# A nanobody against an Acetobacter ribbon-helix-helix protein

A protein surface that mixes charged and hydrophobic side chains poses a double problem: a binder has to cover the greasy parts without stripping water from charges it cannot pair. The surface in this case belonged to a ribbon-helix-helix domain-containing protein from Acetobacter, and the binder was a 119-residue nanobody (VHH).

Target sequence: MSSHLRKRSLILSGHDTSVALEPDFWDVLEEMADACQQPLPVLVARVDAERLPPRSLASALRVHALNWLRKQVNATTDDKAEPHSTKNI

Starting nanobody: EVQLVESGGGVVQPGGSLRLSCAASGFSILLYDMSWVRQAPGKGPEWVSSIYIGGGVTLYADSVKGRFTISRDNSKNTLYLQMNSLRPEDTALYYCAKEYIETQRLDYSSQGTLVTVSS

Here is the predicted structure of the unmutated complex.
Amino acid sequence: MSSHLRKRSLILSGHDTSVALEPDFWDVLEEMADACQQPLPVLVARVDAERLPPRSLASALRVHALNWLRKQVNATTDDKAEPHSTKNI
Amino acid sequence: EVQLVESGGGVVQPGGSLRLSCAASGFSILLYDMSWVRQAPGKGPEWVSSIYIGGGVTLYADSVKGRFTISRDNSKNTLYLQMNSLRPEDTALYYCAKEYIETQRLDYSSQGTLVTVSS
């Protein structure tokens, strides 16, 4: 079933945690971590700490990677879109 | 505990400049999209500027484009807004905010810093 998932073990809040994602998602998360100048485990720990149950860590990481890429695309193709509407304030 | 503390506001004449600072504690500003939002008296909140994770993408509201510059100093965990060519319509209470991943809501739990542009 998960034959194309790559598993990584991480220390999150002092506990060993295993996360399996498709390699393409790991690649984006590594790019994000590099852009943040932070180790990938630090980025993952932030996502884990801020995710809202019942969403799994794997799901939260995929969505985080997706949203980061979408923000990059939107910033380069349409600068008229505001990234945060007044509804978030 | 997450805290954002804005400073650098004040009273300036039209055409003047100010640099706002937002010192963050309890989290690293490198790991979040960060924004400046302002609220003028009697008006709703207005997004001003954002800097995305990685620092390579900065965005500005049309009303401030070319006059304001968002930046950050990673060693001080501090976000900045350089405001040049200030106009009376820039008068507002300015807040910095971080974006929550799950909701994309901006989180600002601070008093802000007041900028008043008047002659």

All structures and outcomes here were computed, and none was checked by experiment. Numbering runs sequentially along each chain and follows no antibody scheme. Every mutation was in the nanobody, and each mutant was made from and compared with the baseline, the best design up to that point.

## The end of CDR3

The first mutant combined R105S and Y108F, removing a positive charge and a hydroxyl near the end of the third binding loop, CDR3. The starting nanobody could not be placed reliably on the target, so the old residues had no assignable partners. Introducing the pair gave no real shift in predicted binding. The placement stayed uncertain, and the baseline was unchanged.

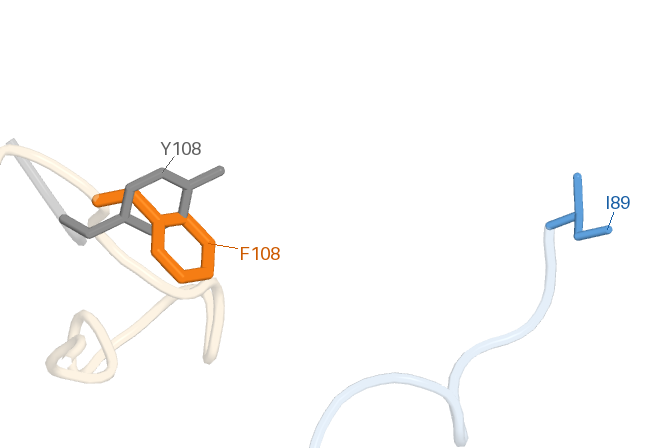
Y108F near target I89, with the old side chain in gray, the new one in orange and the target in blue. Throughout, dashed lines are the polar contacts of just the one model drawn; the text follows the consensus of the predictions, so the two can differ.

L106Y put a larger, aromatic side chain in place of a leucine whose contacts were likewise unknown. As a result, predicted affinity fell, and the leucine stayed. With no dependable structure for either complex, contacts could not explain the loss.

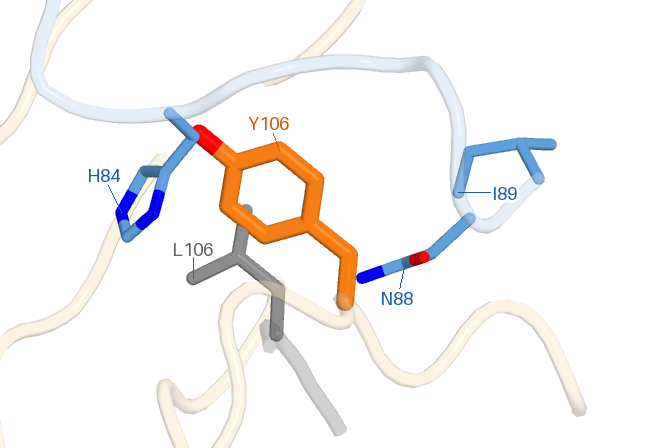
L106Y with target H84, N88 and I89.

L106Q exchanged the same leucine for a polar side chain of similar size. The computed verdict was detrimental, and the mutation was dropped. This mutant had no settled position either, but the two results together suggested a preference for an aliphatic residue.

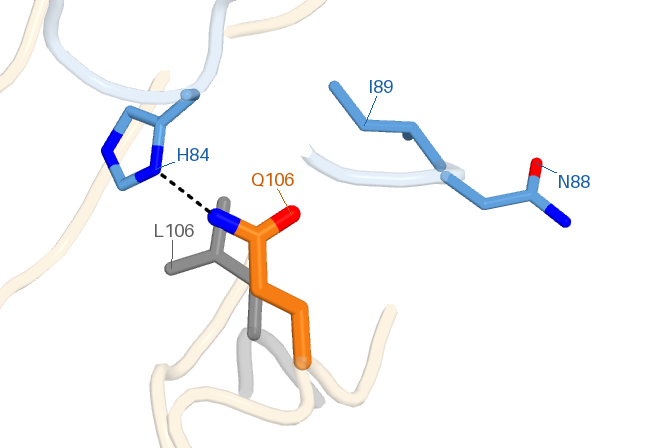
L106Q with target H84, N88 and I89.

## The framework beside CDR1

S35H replaced a small serine just after CDR1, again with no assignable partners, with an imidazole ring. Relative to the baseline, it was predicted to favor complex formation strongly. The nanobody now took up a defined position, with H35 against target P83 and T86 near the target's C-terminus. The ring probably filled space that serine could not reach across. This mutant became the baseline.

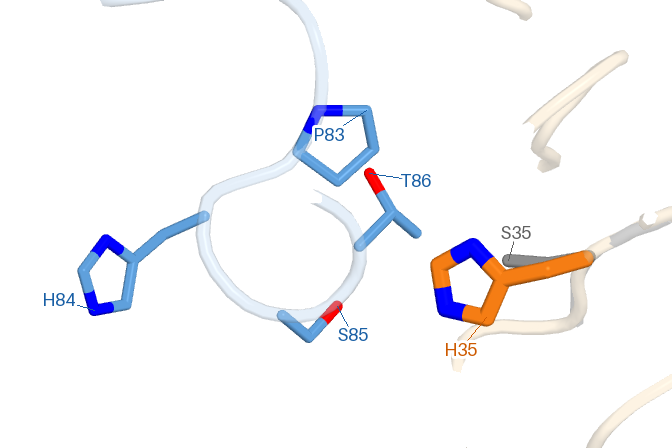
S35H beside target P83, H84, S85 and T86.

## Across the binding loops

G54E in CDR2 came together with E102Y in CDR3. G54 had grazed target A35 and C36, while E102 had lain against target R51, L52 and R55, forming a salt bridge with R55. Introducing both brought a steep decline in predicted binding, and neither was kept. The complex lost its defined arrangement. Removing the charge pair or crowding the glycine site could each have been responsible.

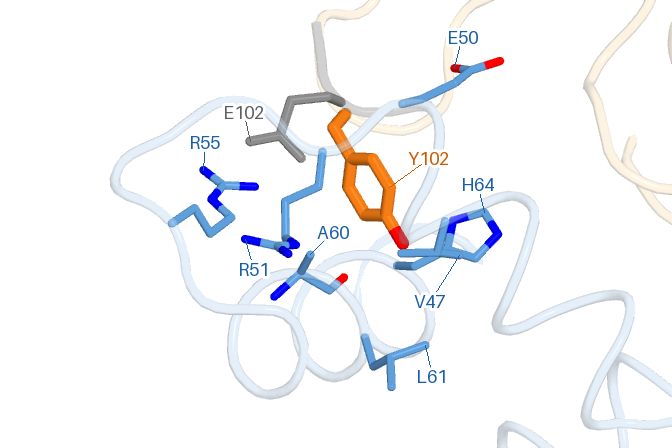
E102Y, laid onto the earlier design's pose, with target residues including E50, R51, R55 and H64.

The next mutant paired L30I in CDR1 with V57R in CDR2. L30 had touched target C36, and V57 had touched target A75. As a result of the two mutations, much of the predicted affinity was lost, and the baseline stood. No reliable placement emerged. A long, charged arginine may have suited the small nonpolar contact poorly, though isoleucine's branching near the backbone could also have disturbed CDR1.

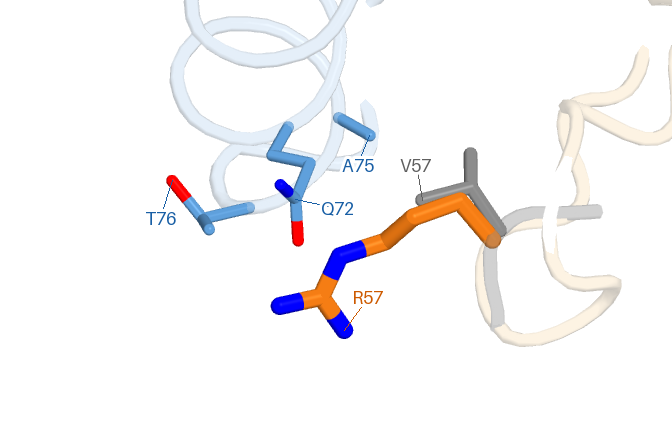
V57R with target Q72, A75 and T76.

L106I moved the branch point of a leucine that now rested on target T86 and I89. The computed verdict was inconsequential, so leucine remained. Isoleucine kept only the I89 contact, while nanobody L59 picked up target A75. This tolerance fitted the aliphatic preference suggested by tyrosine and glutamine, although those had been tried on a different baseline.

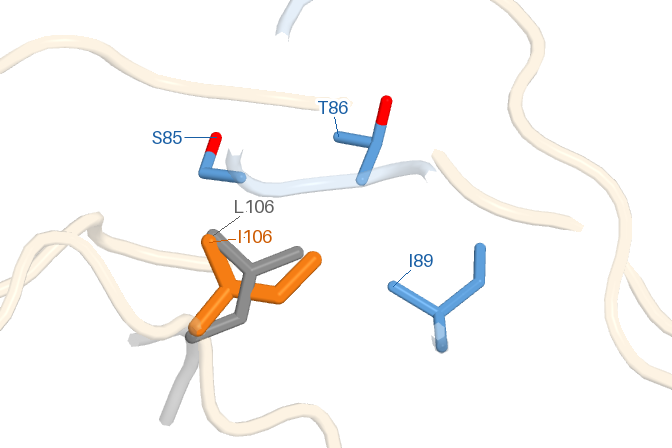
L106I with target S85, T86 and I89.

L30P put proline in place of the leucine that touched target C36. Relative to the baseline, it appeared to favor the modelled complex, and it was carried forward with S35H. P30 still met C36, but its surroundings adjusted. Nanobody S28 gained a hydrogen bond to target Q38, V57 reached target Q72, and E102 bonded to the backbone of target L52, while L31 and Y32 let go of target R46. Because proline restricts the backbone, the benefit plausibly came from the shape of the loop.

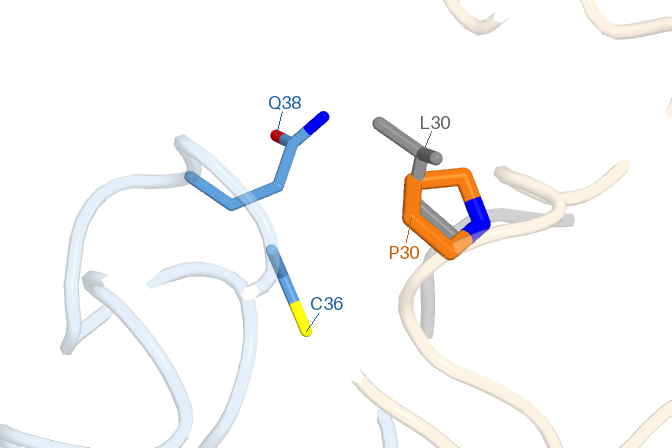
L30P with target C36 and Q38.

## The framework face and adjoining loops

H35S restored serine where histidine had lain against target P83 and T86. Introducing it produced a large drop in predicted binding, so histidine was retained. Serine only brushed target H84. Nanobody V37, W47 and Y52 also lost their respective contacts with target I89, T86 and P83. New contacts, from W47 and L106 to target H84 and from Y32 to target R46, did not compensate. The histidine seemed to help seat the target's whole C-terminal stretch against the framework.

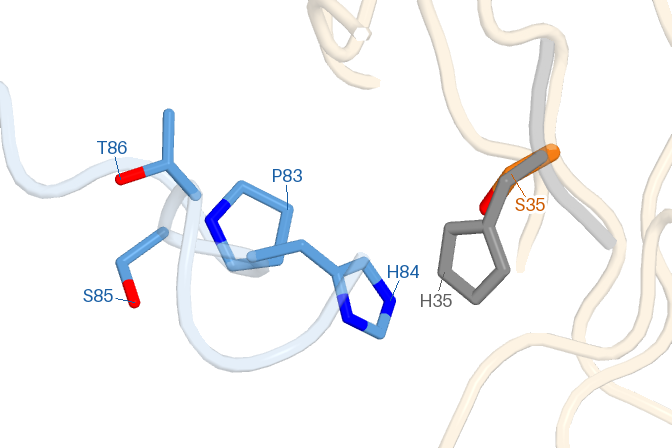
H35S beside target P83, H84, S85 and T86.

S50R placed a long, positive side chain at the start of CDR2, where serine had made glancing contact with target P83. As a result, predicted affinity fell sharply, and the mutant was set aside. Arginine lay against P83, but its charge came close to that of target K71. Nanobody H35 lost both of its partners and S28 lost its hydrogen bond, although L31 regained target R46. Charge repulsion and displacement of the histidine were the likely costs.

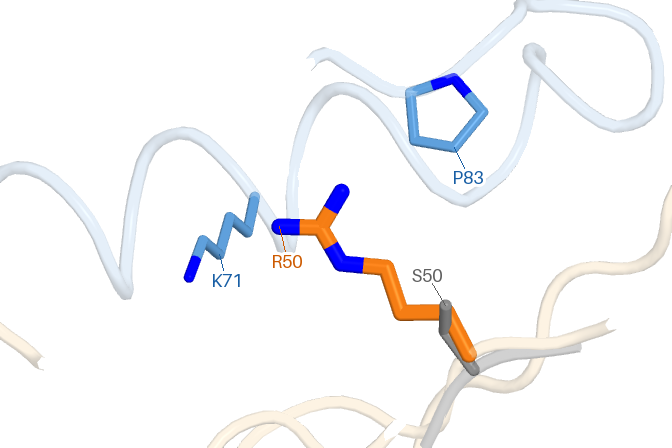
S50R with target K71 and P83.

G54P changed only the CDR2 glycine that skimmed target A35 and C36. The computed verdict was strongly detrimental, and glycine stayed. The mutant could not be positioned with any certainty. Glycine fits tight spaces and allows backbone angles that other residues resist. A need for either property would account for this result and would also fit the earlier mutant containing G54E.

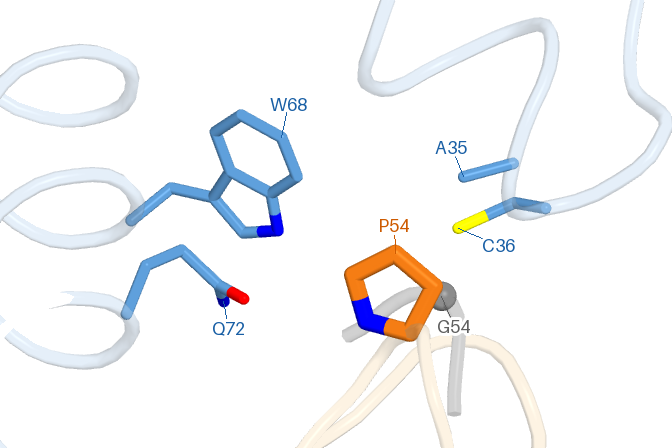
G54P with target A35, C36, W68 and Q72.

Y108V shortened the residue at the base of CDR3 that had leaned on target I89. Relative to the baseline, it seemed to leave predicted complex formation unaffected, and it was not adopted. Valine found no lasting partner. Nanobody L106 gained target S85, and S28 lost its bond to target Q38. The tyrosine contact was apparently dispensable, in keeping with the neutral mutant containing Y108F.

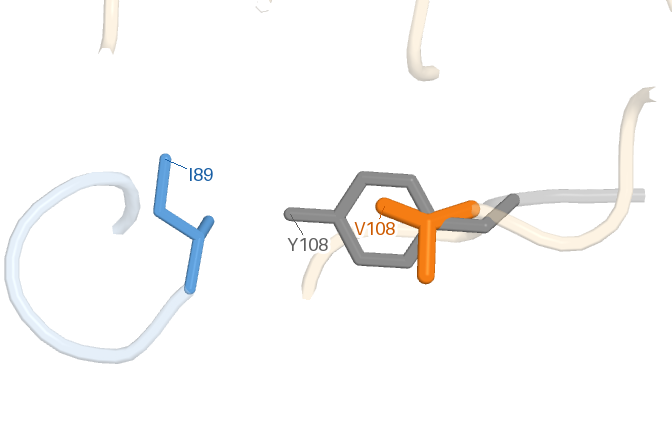
Y108V near target I89.

## CDR1 and the body of CDR3

L31T was combined with K98N. L31 had nestled among target C36, Q38 and L43, and K98 had formed a salt bridge with target E50. Introducing the pair caused a severe decline in predicted binding, so both were discarded. No trustworthy arrangement remained. The mutant shrank a hydrophobic side chain and removed a charge at once, and the two effects could not be separated.

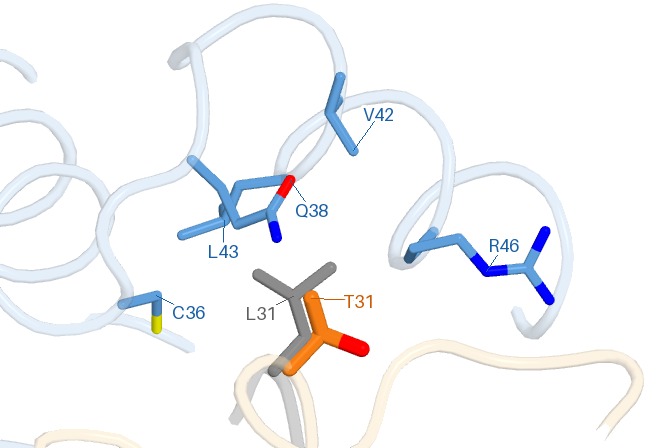
L31T, laid onto the earlier design's pose, with target C36, Q38, V42, L43 and R46.

L31Y altered that leucine alone, offering an aromatic ring to the same patch of target C36, Q38 and L43. As a result, expected affinity dropped a long way, and leucine was kept. The complex again became ill defined. The patch probably needed a close aliphatic fit, for which tyrosine was too large and flat.

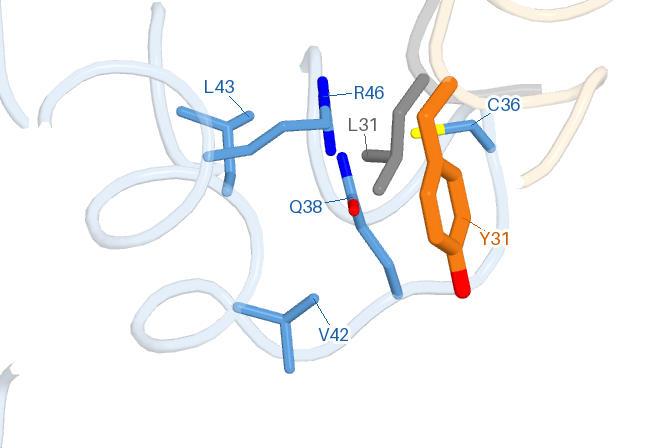
L31Y with target C36, Q38, V42, L43 and R46.

L31D and E99Y came next, putting a carboxylate at the leucine's patch and taking one from CDR3. E99 had made a salt bridge with target K71 and had both touched and hydrogen-bonded to target S85. The computed verdict was heavily unfavorable, and the baseline held. There was no reliable structure to inspect. Burying an acid against a largely nonpolar patch and breaking a charge pair were both plausible penalties, but neither was isolated.

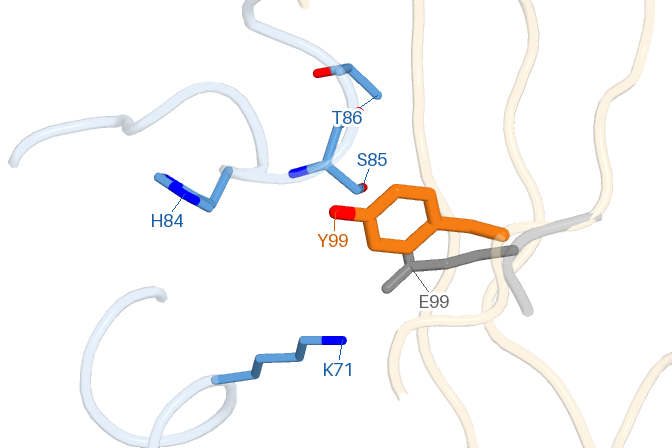
E99Y, laid onto the earlier design's pose, with target K71, H84, S85 and T86.

S28P in CDR1 was paired with Q104G in CDR3. S28 had hydrogen-bonded to target Q38, while Q104 had only fleeting contact with target N67, H84 and S85. Relative to the baseline, the pair was predicted to favor complex formation, and both were kept. P28 settled against target R46, and G104 just grazed target S85. Nanobody L31 extended its contacts to target V42, and Y32 recovered target R46. A second proline may have set CDR1 in a better-fitting shape, or glycine may have eased CDR3, so the credit belonged to the pair.

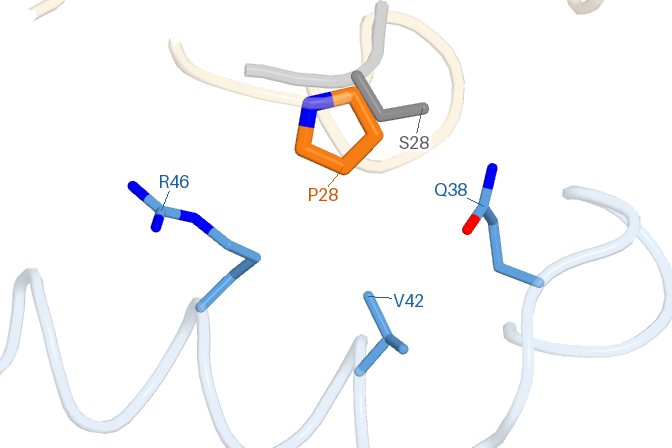
S28P with target Q38, V42 and R46.

## The whole interface

That mutant was the best design of the series. It carried S28P, L30P, S35H and Q104G, ranked far above the start, and had a confidently predicted interface.

Final nanobody: EVQLVESGGGVVQPGGSLRLSCAASGFPIPLYDMHWVRQAPGKGPEWVSSIYIGGGVTLYADSVKGRFTISRDNSKNTLYLQMNSLRPEDTALYYCAKEYIETGRLDYSSQGTLVTVSS

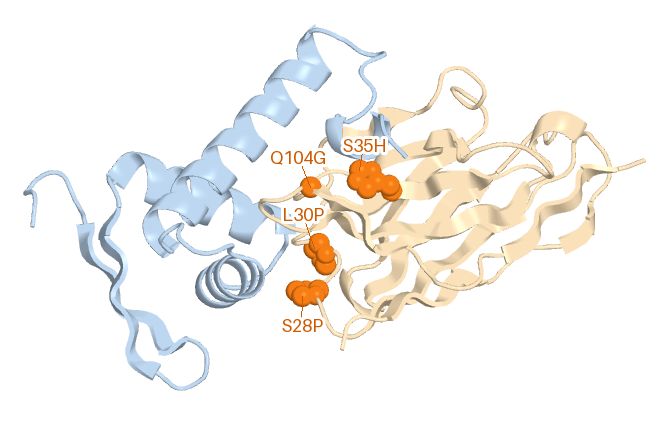
The final complex, with the target in pale blue, the nanobody in pale orange and the side chains that differ from the start as orange spheres.

On the framework face, the predictions favored histidine at nanobody position 35, against target P83 and T86. This was the best-supported preference, since the exchange with serine had a large effect in both directions. Nanobody V37, P45, W47, Y52 and L59 lined the same C-terminal stretch of the target but were never varied.

In CDR1, they favored leucine at 31 for the patch formed by target C36, Q38, V42 and L43, with proline beside it at 30. Proline at 28 was favored in combination with glycine at 104. CDR2 did best with glycine at 54, next to the contact of I53 with target M32 and W68.

The target's charges were met by opposite ones: nanobody K98 paired with target E50, D33 and E99 with target K71, and E102 with target R55. The predictions supported keeping these pairs, although K98, E99 and E102 were changed only in double mutants and D33 not at all. Toward the edge, nanobody position 106 accepted leucine or isoleucine, and 108 tolerated a smaller side chain.

The predictions argued against a bulky positive residue at nanobody position 50 near target K71, serine at 35, proline at 54, tyrosine at 31, and tyrosine or glutamine at 106. Less directly, they also disfavored a polar residue at 31 and arginine at 57. Overall, they favored closely fitted side chains on the target's nonpolar patches and complementary charges around them.